Editing a minibinder against ribosomal RNA large subunit methyltransferase H

The target is ribosomal RNA large subunit methyltransferase H from Rhodospirillales.

Target sequence: MKLIAVGKLKAGPERELLDRYCSRLRPKLEIVEVAQGRGAPAELKRREADALLAACPDNAFLVAMDEGGKLVDSRVFSSQLQGWQESGRPVCFMIGGAEGFDAAIIQRADAVFSLGKLTWPHMLVRVMLAEQLFRAQAIQMGHPYHKAGRP

Starting binder sequence: MSSDDEITEEQFEVLYLVAKKFGKGWDKDELKKVKNKDELYKVILKHDLMGEITDFLQTNSSPAEVKKKLAKN

This is the structural model for those sequences.
């Protein structure tokens, strides 16, 4: 799996949280960081979109993480992730910068997902995604990380 | 809009209240001393609260609703 994200995550508590979940993922999540765009919001977003797409594999199943995307619970996310991984295409997630995505990213995405209705700093979105990916893996394997509240 | 590594006061408050909801006795004592984002994230990391926080935030509609539900703890 690959995550392509706008901006550099500095050393600190967010990085430690991210690393806690990423180190437990199988297959590994490769993280590629692209530069923040400059200019007015529309130009900034277009430049970020160009960089994001240039780093994306041609045949990727592209999942855009966006507040307007589909919001699903962790069990549904786990099931969908499994289906994407079984498709034979490399799964690639994208997280935009502070201004969000240019329309080109949303138009090219194969799926558009949200981590909640609240707006979060995009560095925290990375942590939330990594936690949800680990949880999805745990659900698939029956690992005790996911809450034992089974009917 | 916030900077890359900042959260708003409202975002901090929401995260704090959700962490408090899922914290246990010793977690809650540590949470009382938390004054900033970095300290909050360290407690979340130490006690593995991020999964609970993420699940709660995925199922709730707005900061106002979260704060209203949790302010009485």
């Amino acid at each position: 799996m690959k995550l392509i994200a706008v901006g550099k995550l500095k050393a600190g508590p967010e990085r430690e949280l991210l690393d806690r979940y990423c180190s437990r993922l199988r297959p590994k999540l490769e993280i590629v960081e692209v530069a923040q765009g400059r200019g007015a919001p529309a130009e900034l977003k277009r430049r970020e979109a160009d960089a994001l797409l240039a780093a994306c594999p041609d045949n990727a199943f592209l999942v855009a993480m966006d507040e307007g995307g589909k919001l699903v619970d962790s069990r549904v996310f786990s099931s969908q992730l499994q289906g994407w991984q079984e498709s034979g295409r490399p799964v690639c997630f994208m997280i935009g910068g502070a201004e969000g995505f240019d329309a080109a990213i949303i138009q090219r995405a194969d799926a558009v997902f949200s981590l909640g209705k609240l707006t979060w700093p995009h560095m925290l979105v990375r942590v939330m995604l990594a936690e949800q990916l680990f949880r999805a893996q745990a659900i698939q394997m029956g690992h005790p990380y996911h809450k034992a509240g089974r009917p | 809009m916030s900077s890359d590594d900042e959260i708003t006061e409202e975002q901090f408050e929401v995260l704090y209240l959700v962490a408090k909801k899922f914290g246990k006795g010793w977690d809650k004592d540590e949470l009382k001393k938390v004054k900033n984002k970095d300290e909050l994230y360290k407690v979340i990391l130490k006690h593995d609260l991020m999964g609970e926080i993420t699940d709660f935030l995925q199922t709730n509609s707005s900061p106002a609703e979260v704060k209203k539900k949790l302010a009485k703890n």

All structures and binding changes described here are computed predictions, not measurements.

The first step edits the binder's fourth helix with p.Asp55Leu and p.Leu57Glu, and is expected to reduce affinity. Binder Asp55 forms a salt bridge with target Arg135, whereas leucine can only rest against target Arg135 and Arg150. Binder Leu57 lies against target Trp120, and its replacement hydrogen-bonds to that ring and to the Lys117 backbone, amid target Gly116, Leu118 and Met128. These new bonds may not repay a lost charge pair and a carboxylate placed in greasy surroundings. The starting design stays.

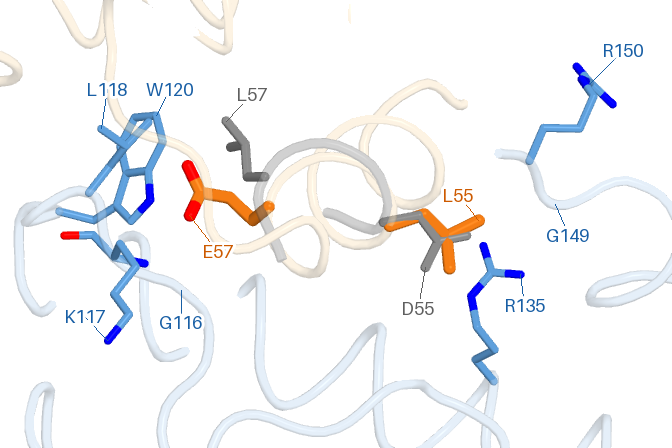
Edits p.Leu57Glu and p.Asp55Leu near target Leu118, Trp120, Arg135 and Arg150, with old side chains in gray, new ones in orange and target residues in blue. Dashes in these pictures mark polar contacts in a single prediction; the text follows the consensus of the predictions, so the two can differ.

The next step, p.Asp48Leu, is expected to reduce affinity sharply. Binder Asp48 sits in the loop before the fourth helix and only grazes target Tyr21, yet with leucine there the binder has no reliable predicted placement. So light a contact does not explain the result. The acid may support the loop's shape or complement nearby positive charge on the target. The edit is dropped.

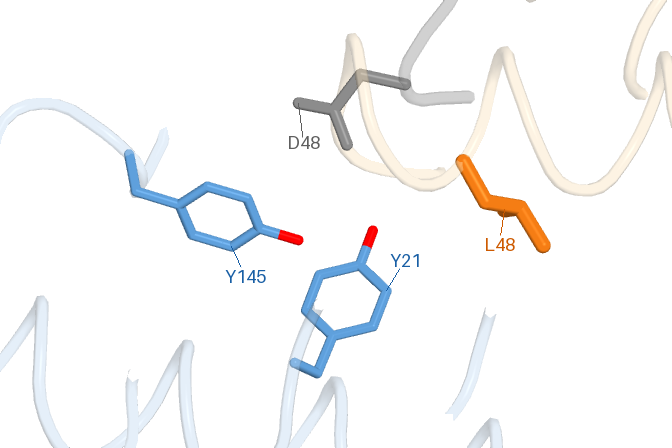
Edit p.Asp48Leu, overlaid on the earlier design's pose, near target Tyr21 and Tyr145.

With p.Ile44Val, in the third helix, affinity is expected to stay about the same. Both side chains just brush target Leu17, and elsewhere binder Thr54 picks up contact with target Met128. Valine is one carbon shorter but still branched and nonpolar, which seems enough here. The binder keeps Ile44.

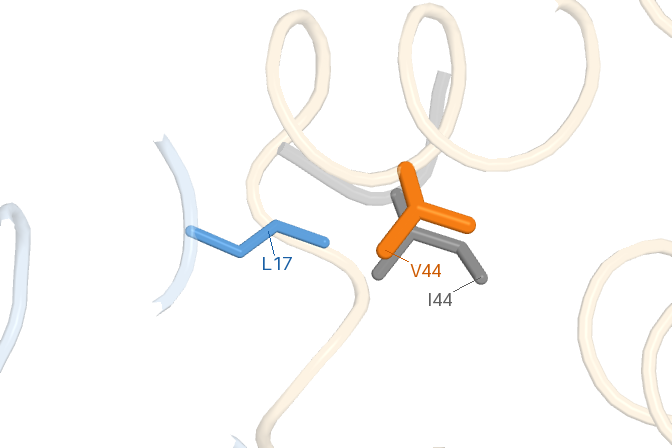
Edit p.Ile44Val beside target Leu17.

The edit p.Ile7Leu, in the binder's N-terminal loop, is expected to enhance affinity. Both isomers lie against target Pro121. Meanwhile, binder Asp4 loses a hydrogen bond to target Gln36, and binder Asp5 loses its salt bridge with target Lys10. The contacts therefore do not account for the gain, although leucine's different branching may let the loop settle more comfortably. This becomes the best design so far.

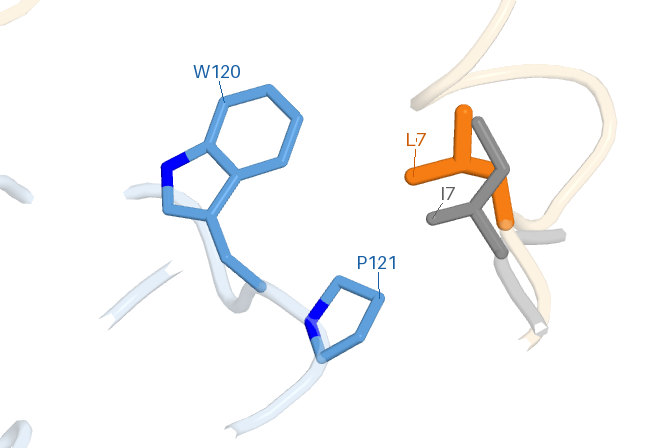
Edit p.Ile7Leu beside target Trp120 and Pro121.

Combining p.Tyr41Arg, p.Leu57Gln and p.Gln58Met is expected to reduce affinity greatly. In the best design so far, Tyr41 covers target Pro13, Glu14, Leu17 and Leu124, Leu57 meets target Trp120, and Gln58 hydrogen-bonds to target Ser74 and Gln132. The variant cannot be placed on the target with confidence. It makes two hydrophobic positions polar and removes a hydrogen-bonding amide, and any of these changes could be responsible. None is kept.

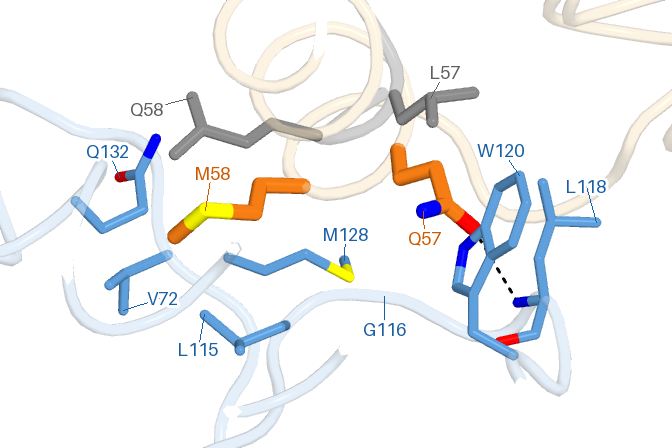
Edits p.Gln58Met and p.Leu57Gln near target Val72, Leu115, Leu118, Trp120, Met128 and Gln132.

The pair p.Lys42Arg and p.Asp48Glu is expected to enhance affinity. In the third helix, binder Arg42 keeps the lysine's contact with target Pro13 and adds a salt bridge to target Glu16. Binder Asp48, which in the best design so far pairs with target Arg20, gives way to a glutamate that only skims it. The reach of arginine's broad charged group is the likelier source of the gain, but this step cannot separate the edits. Both are carried forward.

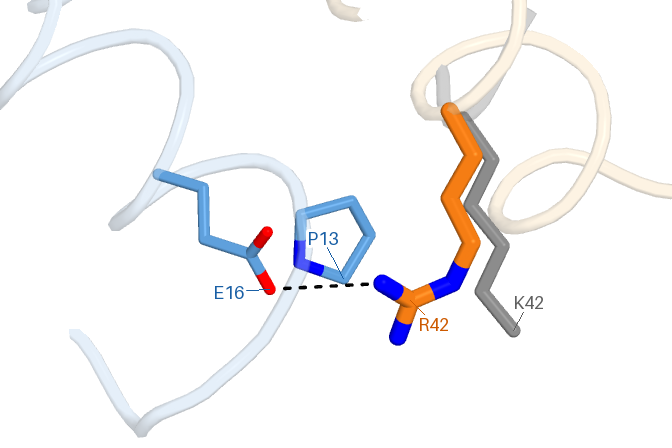
Edit p.Lys42Arg beside target Pro13 and Glu16.

A large reduction in affinity is expected from p.Met50Phe with p.Gln58Asn, both in the fourth helix. Binder Met50 nestles among target Tyr21, Val127 and Met128. Phenylalanine also reaches target Leu17, Leu124 and Glu131, while the shorter Asn58 loses the hydrogen bond to target Gln132. Elsewhere, binder Val14, Tyr41 and Glu52 lose their respective contacts with target Trp120, Leu17 and Arg150. A rigid ring may wedge the surfaces apart where flexible methionine fits, so touching more residues need not help. Both edits are discarded.

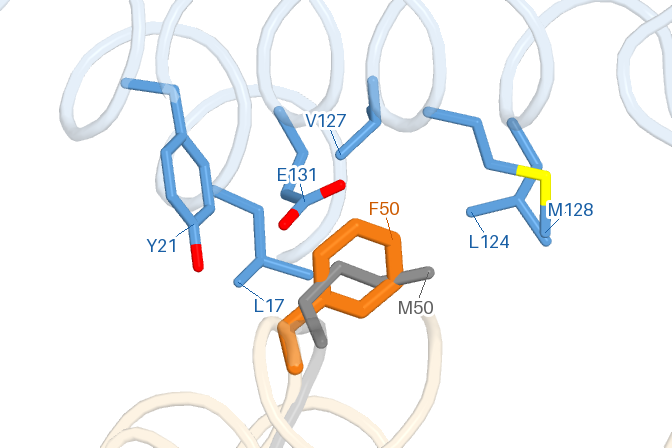
Edit p.Met50Phe among target Leu17, Tyr21, Leu124, Val127, Met128 and Glu131.

Together, p.Asp5Gln and p.Lys37Glu are expected to reduce affinity. At binder position 5, glutamine is as loosely engaged as aspartate, hovering near target Glu14, Pro121 and Met123. In the third helix, binder Lys37 forms a salt bridge with target Glu14, and the edit leaves two acids facing each other. That repulsion is the most plausible cause, though binder Thr54 also loses a hydrogen bond to target Glu131. The best design so far is unchanged.

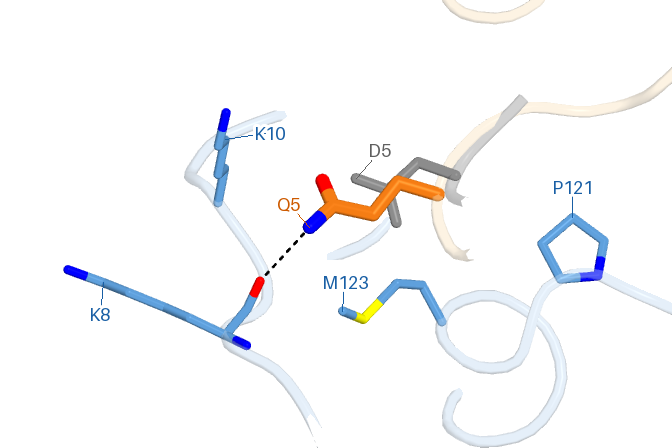
Edit p.Asp5Gln near target Lys8, Lys10, Pro121 and Met123.

The step that joins p.Asp5Tyr, p.Thr54Met and p.Leu57Val is expected to enhance affinity. Where aspartate makes only glancing contact, binder Tyr5 lies against target Leu9, Lys10, Glu14 and Met123 and hydrogen-bonds to the backbone of target Lys8 and Lys10. Binder Met54 gives up the threonine's hydrogen bond to target Glu131 but spans target Met128, Glu131 and Gln132. Binder Val57 retains the contact with target Trp120.

Elsewhere, binder Asp4 gains a backbone-to-backbone hydrogen bond with target Met123, and binder Glu48 a salt bridge with target Arg24. A better anchored loop and a fuller helix face could both contribute, and all three edits are carried forward.

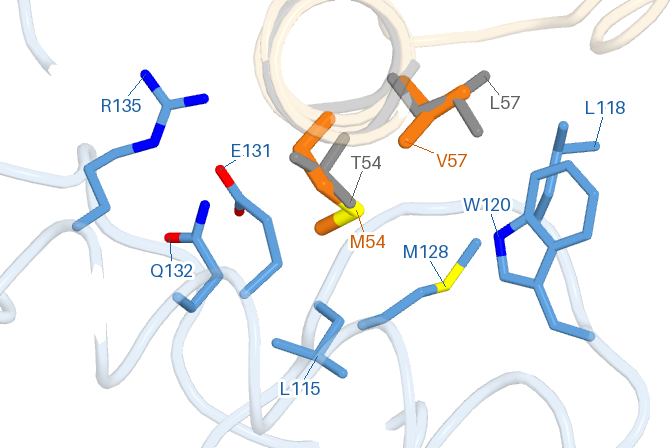
Edits p.Thr54Met and p.Leu57Val near target Leu118, Trp120, Met128, Glu131 and Gln132.

Introducing p.Glu6His, p.Tyr41Ile and p.Gln58Trp is expected to reduce affinity. Binder position 6 stays at the fringe of target Pro121. Binder Ile41 keeps target Pro13 and Glu14 but no longer reaches Leu17 or Leu124. Binder Trp58 trades hydrogen bonds with target Ser74 and Gln132 for one to the Val72 backbone, and leans on target Leu115 and Gln132. Binder Asp4 also loses its hold on target Gln36 and Met123. Poorer coverage of the hydrophobic patch is one possible cause among several, and the edits are set aside.

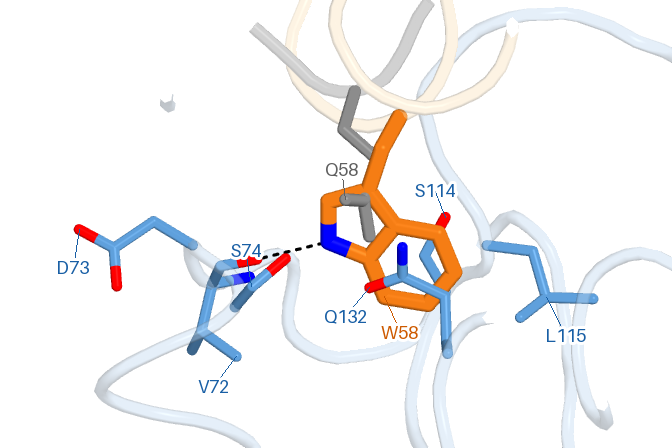
Edit p.Gln58Trp near target Val72, Ser74, Leu115 and Gln132.

Little change in affinity is expected from p.Tyr41Leu with p.Glu48Asp. Binder Leu41 loses target Leu124 but, unlike isoleucine, still reaches target Leu17 as well as Pro13 and Glu14. Binder Asp48 pairs with target Arg20 and lets go of Arg24, and binder Tyr5 loses its bond to the target Lys8 backbone. Position 41 apparently can do without a ring, perhaps provided that it covers target Leu17. Neither edit is adopted.

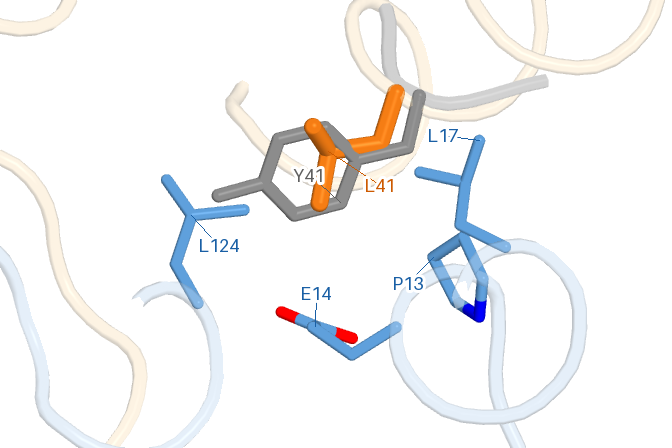
Edit p.Tyr41Leu beside target Pro13, Glu14, Leu17 and Leu124.

On its own, p.Glu48Asp is expected to leave affinity essentially unchanged. The shorter binder side chain again keeps the salt bridge with target Arg20 and loses that with Arg24. Since either acid serves while leucine fares badly, charge seems to matter more than length. This also suggests that Arg42 supplied the earlier gain, although the design has changed since then. Glu48 stays.

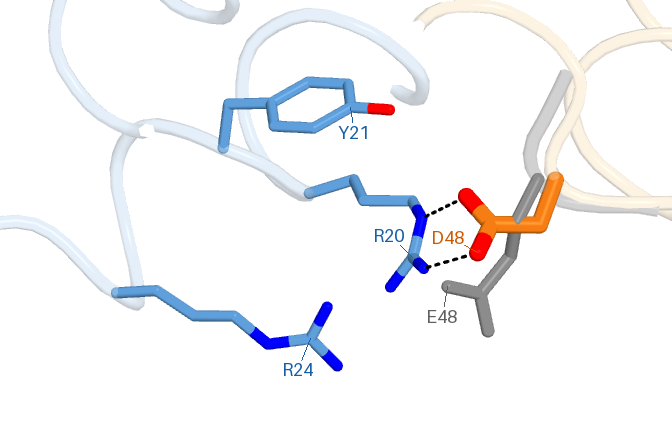
Edit p.Glu48Asp near target Arg20, Tyr21 and Arg24.

For p.Thr59Lys, in the fourth helix, the expected affinity is about the same. Neither side chain makes a lasting contact with the target. Binder Glu52 loses its salt bridge with target Arg150 at no evident cost, which suggests that this pairing is dispensable. The edit is not retained.

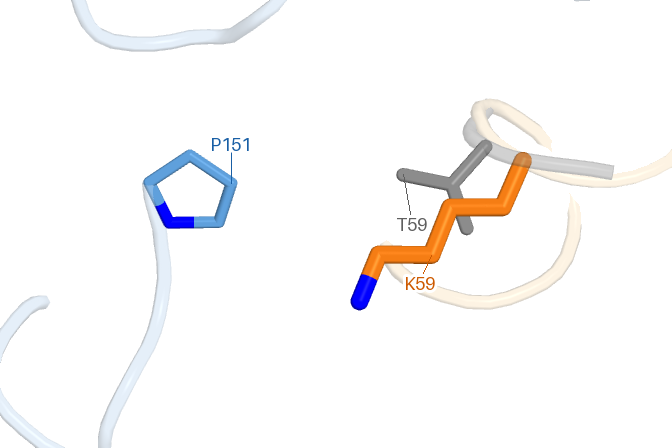
Edit p.Thr59Lys near target Pro151.

The edits p.Trp26Arg and p.Leu70Ile are expected to have no appreciable effect on affinity. Binder position 26 is in a loop and position 70 in the fifth helix, and neither engages the target before or after. That probably explains the indifference, though it says little about the binder's own stability. Both are left behind.

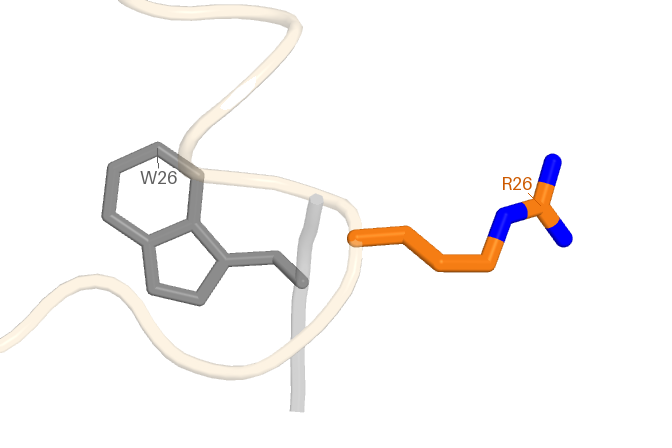
Edit p.Trp26Arg, with no target residue close enough to be drawn.

Pairing p.Ile44Glu with p.Asp55Glu is expected to reduce affinity severely. Binder Ile44 lies at the edge of target Leu17, and binder Asp55 forms salt bridges with target Arg135 and Arg150. The variant yields no trustworthy bound arrangement. A charge at position 44, where nonpolar valine is tolerated, may disturb the binder's packing or the adjoining hydrophobic patch. The longer acid at 55 may also fit the arginines poorly. Neither edit is kept.

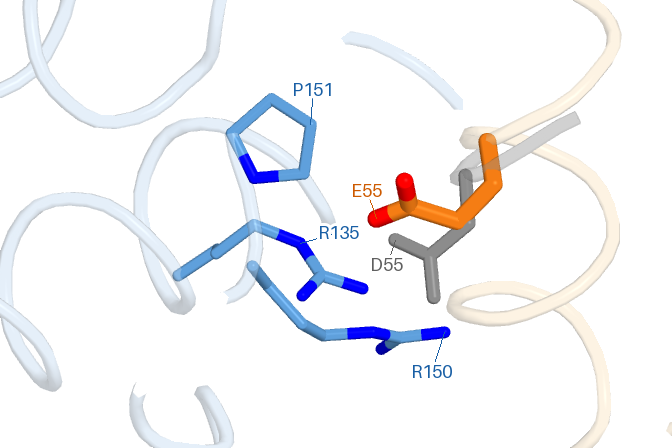
Edit p.Asp55Glu near target Arg135, Arg150 and Pro151.

With p.Glu6Ala, p.Thr59Asn and p.Pro63Ile, affinity is expected to hold roughly steady. Binder position 6 still only grazes target Pro121, and position 59 remains free of the target. In the fifth helix, binder Ile63 meets target Leu118 more fully than proline does, but this extra hydrophobic contact brings no apparent benefit. The best design so far stands.

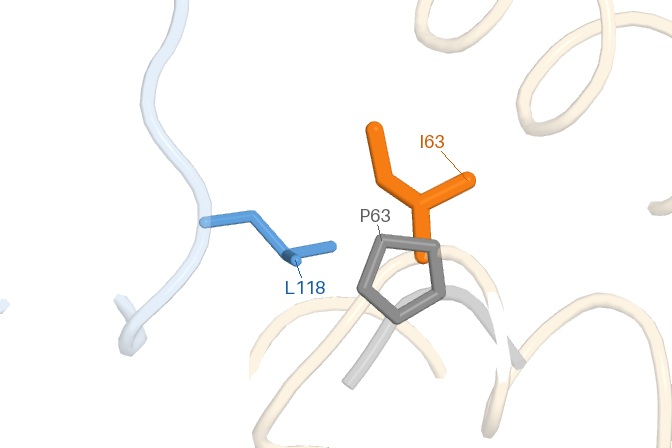
Edit p.Pro63Ile beside target Leu118.

Made alone, p.Gln58Asn is expected to change affinity very little. The shorter amide keeps a hydrogen bond to target Gln132 and loses the one to Ser74. Binder Asn60 gains contacts with target Leu71 and Lys117, and binder Met1 with target Glu99, which may compensate. This tolerance points to Phe50 as the main problem in the earlier pair, albeit in a different background. Gln58 is retained.

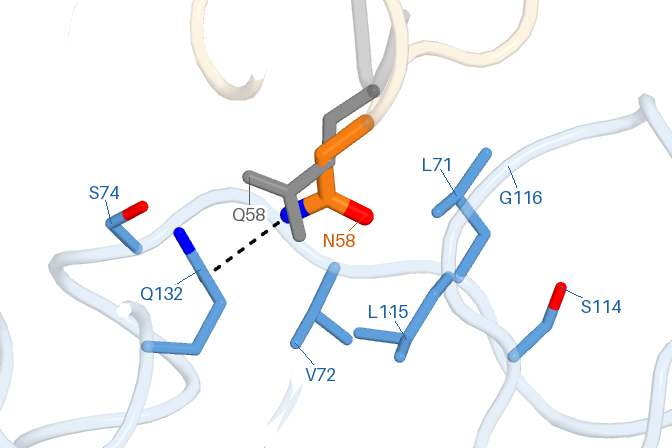
Edit p.Gln58Asn near target Leu71, Val72, Ser74, Leu115 and Gln132.

The edit p.Ser61Gly, in the loop after the fourth helix, is expected to be neutral for affinity. Binder Ser61 rests against target Lys117, and glycine, having no side chain, nearly loses that contact. It evidently contributes little, and the edit is not carried forward.

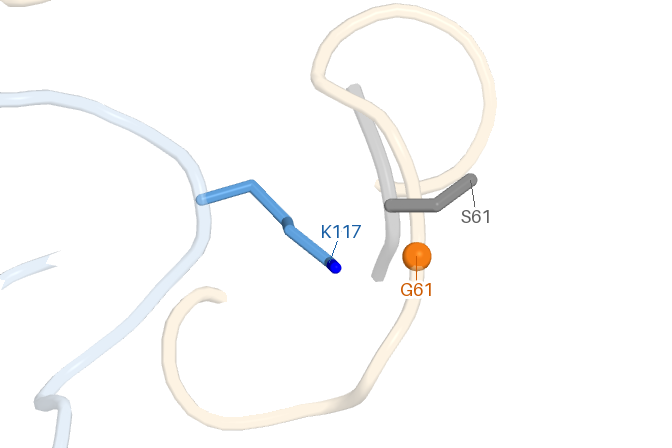
Edit p.Ser61Gly beside target Lys117.

Together, p.Tyr5Phe, p.Gln11Lys and p.Met54Thr are expected to reduce affinity substantially. Without the hydroxyl, binder Phe5 makes no hydrogen bonds to the backbone of target Lys8 and Lys10 and retains only target Met123. Neighbouring binder Asp4 loses its bonds to target Gln36 and Met123. In the first helix, binder Lys11 preserves the glutamine's hydrogen bond to the target Thr119 backbone and its contact with Trp120. Binder Thr54 keeps target Gln132 but loses Met128 and Glu131. The losses at positions 5 and 54 look the likeliest causes, though neither is isolated, and all three edits are dropped.

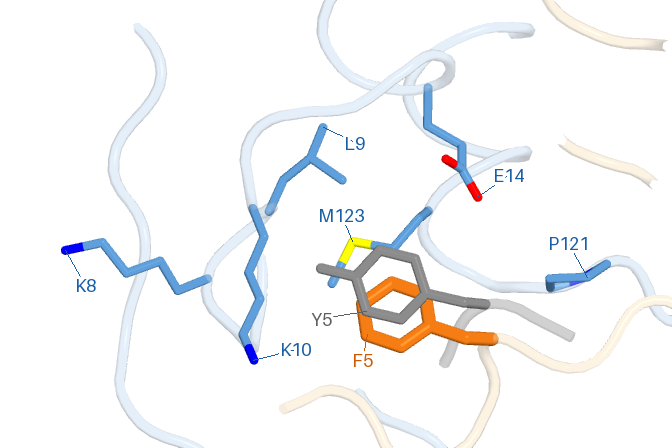
Edit p.Tyr5Phe near target Lys8, Leu9, Lys10, Glu14, Pro121 and Met123.

The best design overall carries p.Asp5Tyr, p.Ile7Leu, p.Lys42Arg, p.Asp48Glu, p.Thr54Met and p.Leu57Val. Its interface is modelled with confidence, and it is expected to have much higher affinity than the starting design.

Final binder sequence: MSSDYELTEEQFEVLYLVAKKFGKGWDKDELKKVKNKDELYRVILKHELMGEIMDFVQTNSSPAEVKKKLAKN

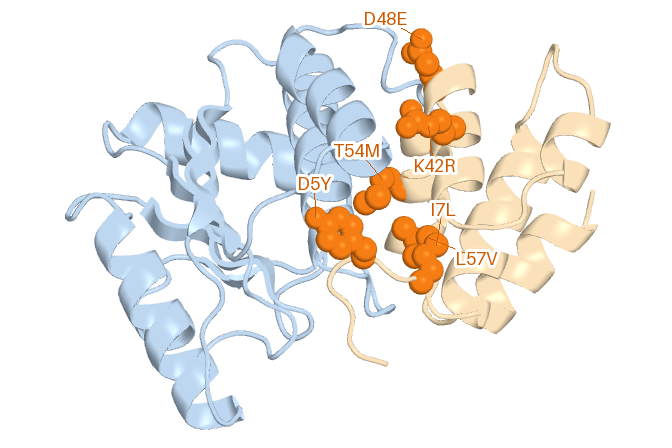
The whole final complex, with the target in pale blue, the binder in pale orange and the side chains that differ from the start as orange spheres.

The predictions favor a binder that covers this target's hydrophobic patches with well-fitting side chains. In the N-terminal loop, that means tyrosine at binder position 5, able both to hydrogen-bond to the backbone of target Lys8 and Lys10 and to lie against Met123, and leucine at 7 against target Pro121. Along the helices, it means tyrosine or leucine at 41 over target Pro13 and Leu17, a nonpolar residue at 44, flexible methionines at 50 and 54 around target Met128, and an aliphatic residue at 57 against target Trp120.

Around those patches, the predictions favor complementary charges: binder Lys37 and Arg42 facing target Glu14 and Glu16, either acid at 48 facing target Arg20, and Asp55 facing target Arg135 and Arg150. An amide at binder position 58 suits target Gln132, while positions 6, 26, 59, 61, 63 and 70 appear tolerant of the substitutions tried.

The clearest thing to avoid is replacing the acid at binder position 48 with a hydrophobic residue such as leucine. With less certainty, because they come from combined edits, the predictions also disfavor an acid at 37, charged or polar residues in place of the hydrophobic ones at 41, 44 and 57, a rigid ring at 50, loss of the aspartate at 55 and removal of the hydroxyl from Tyr5.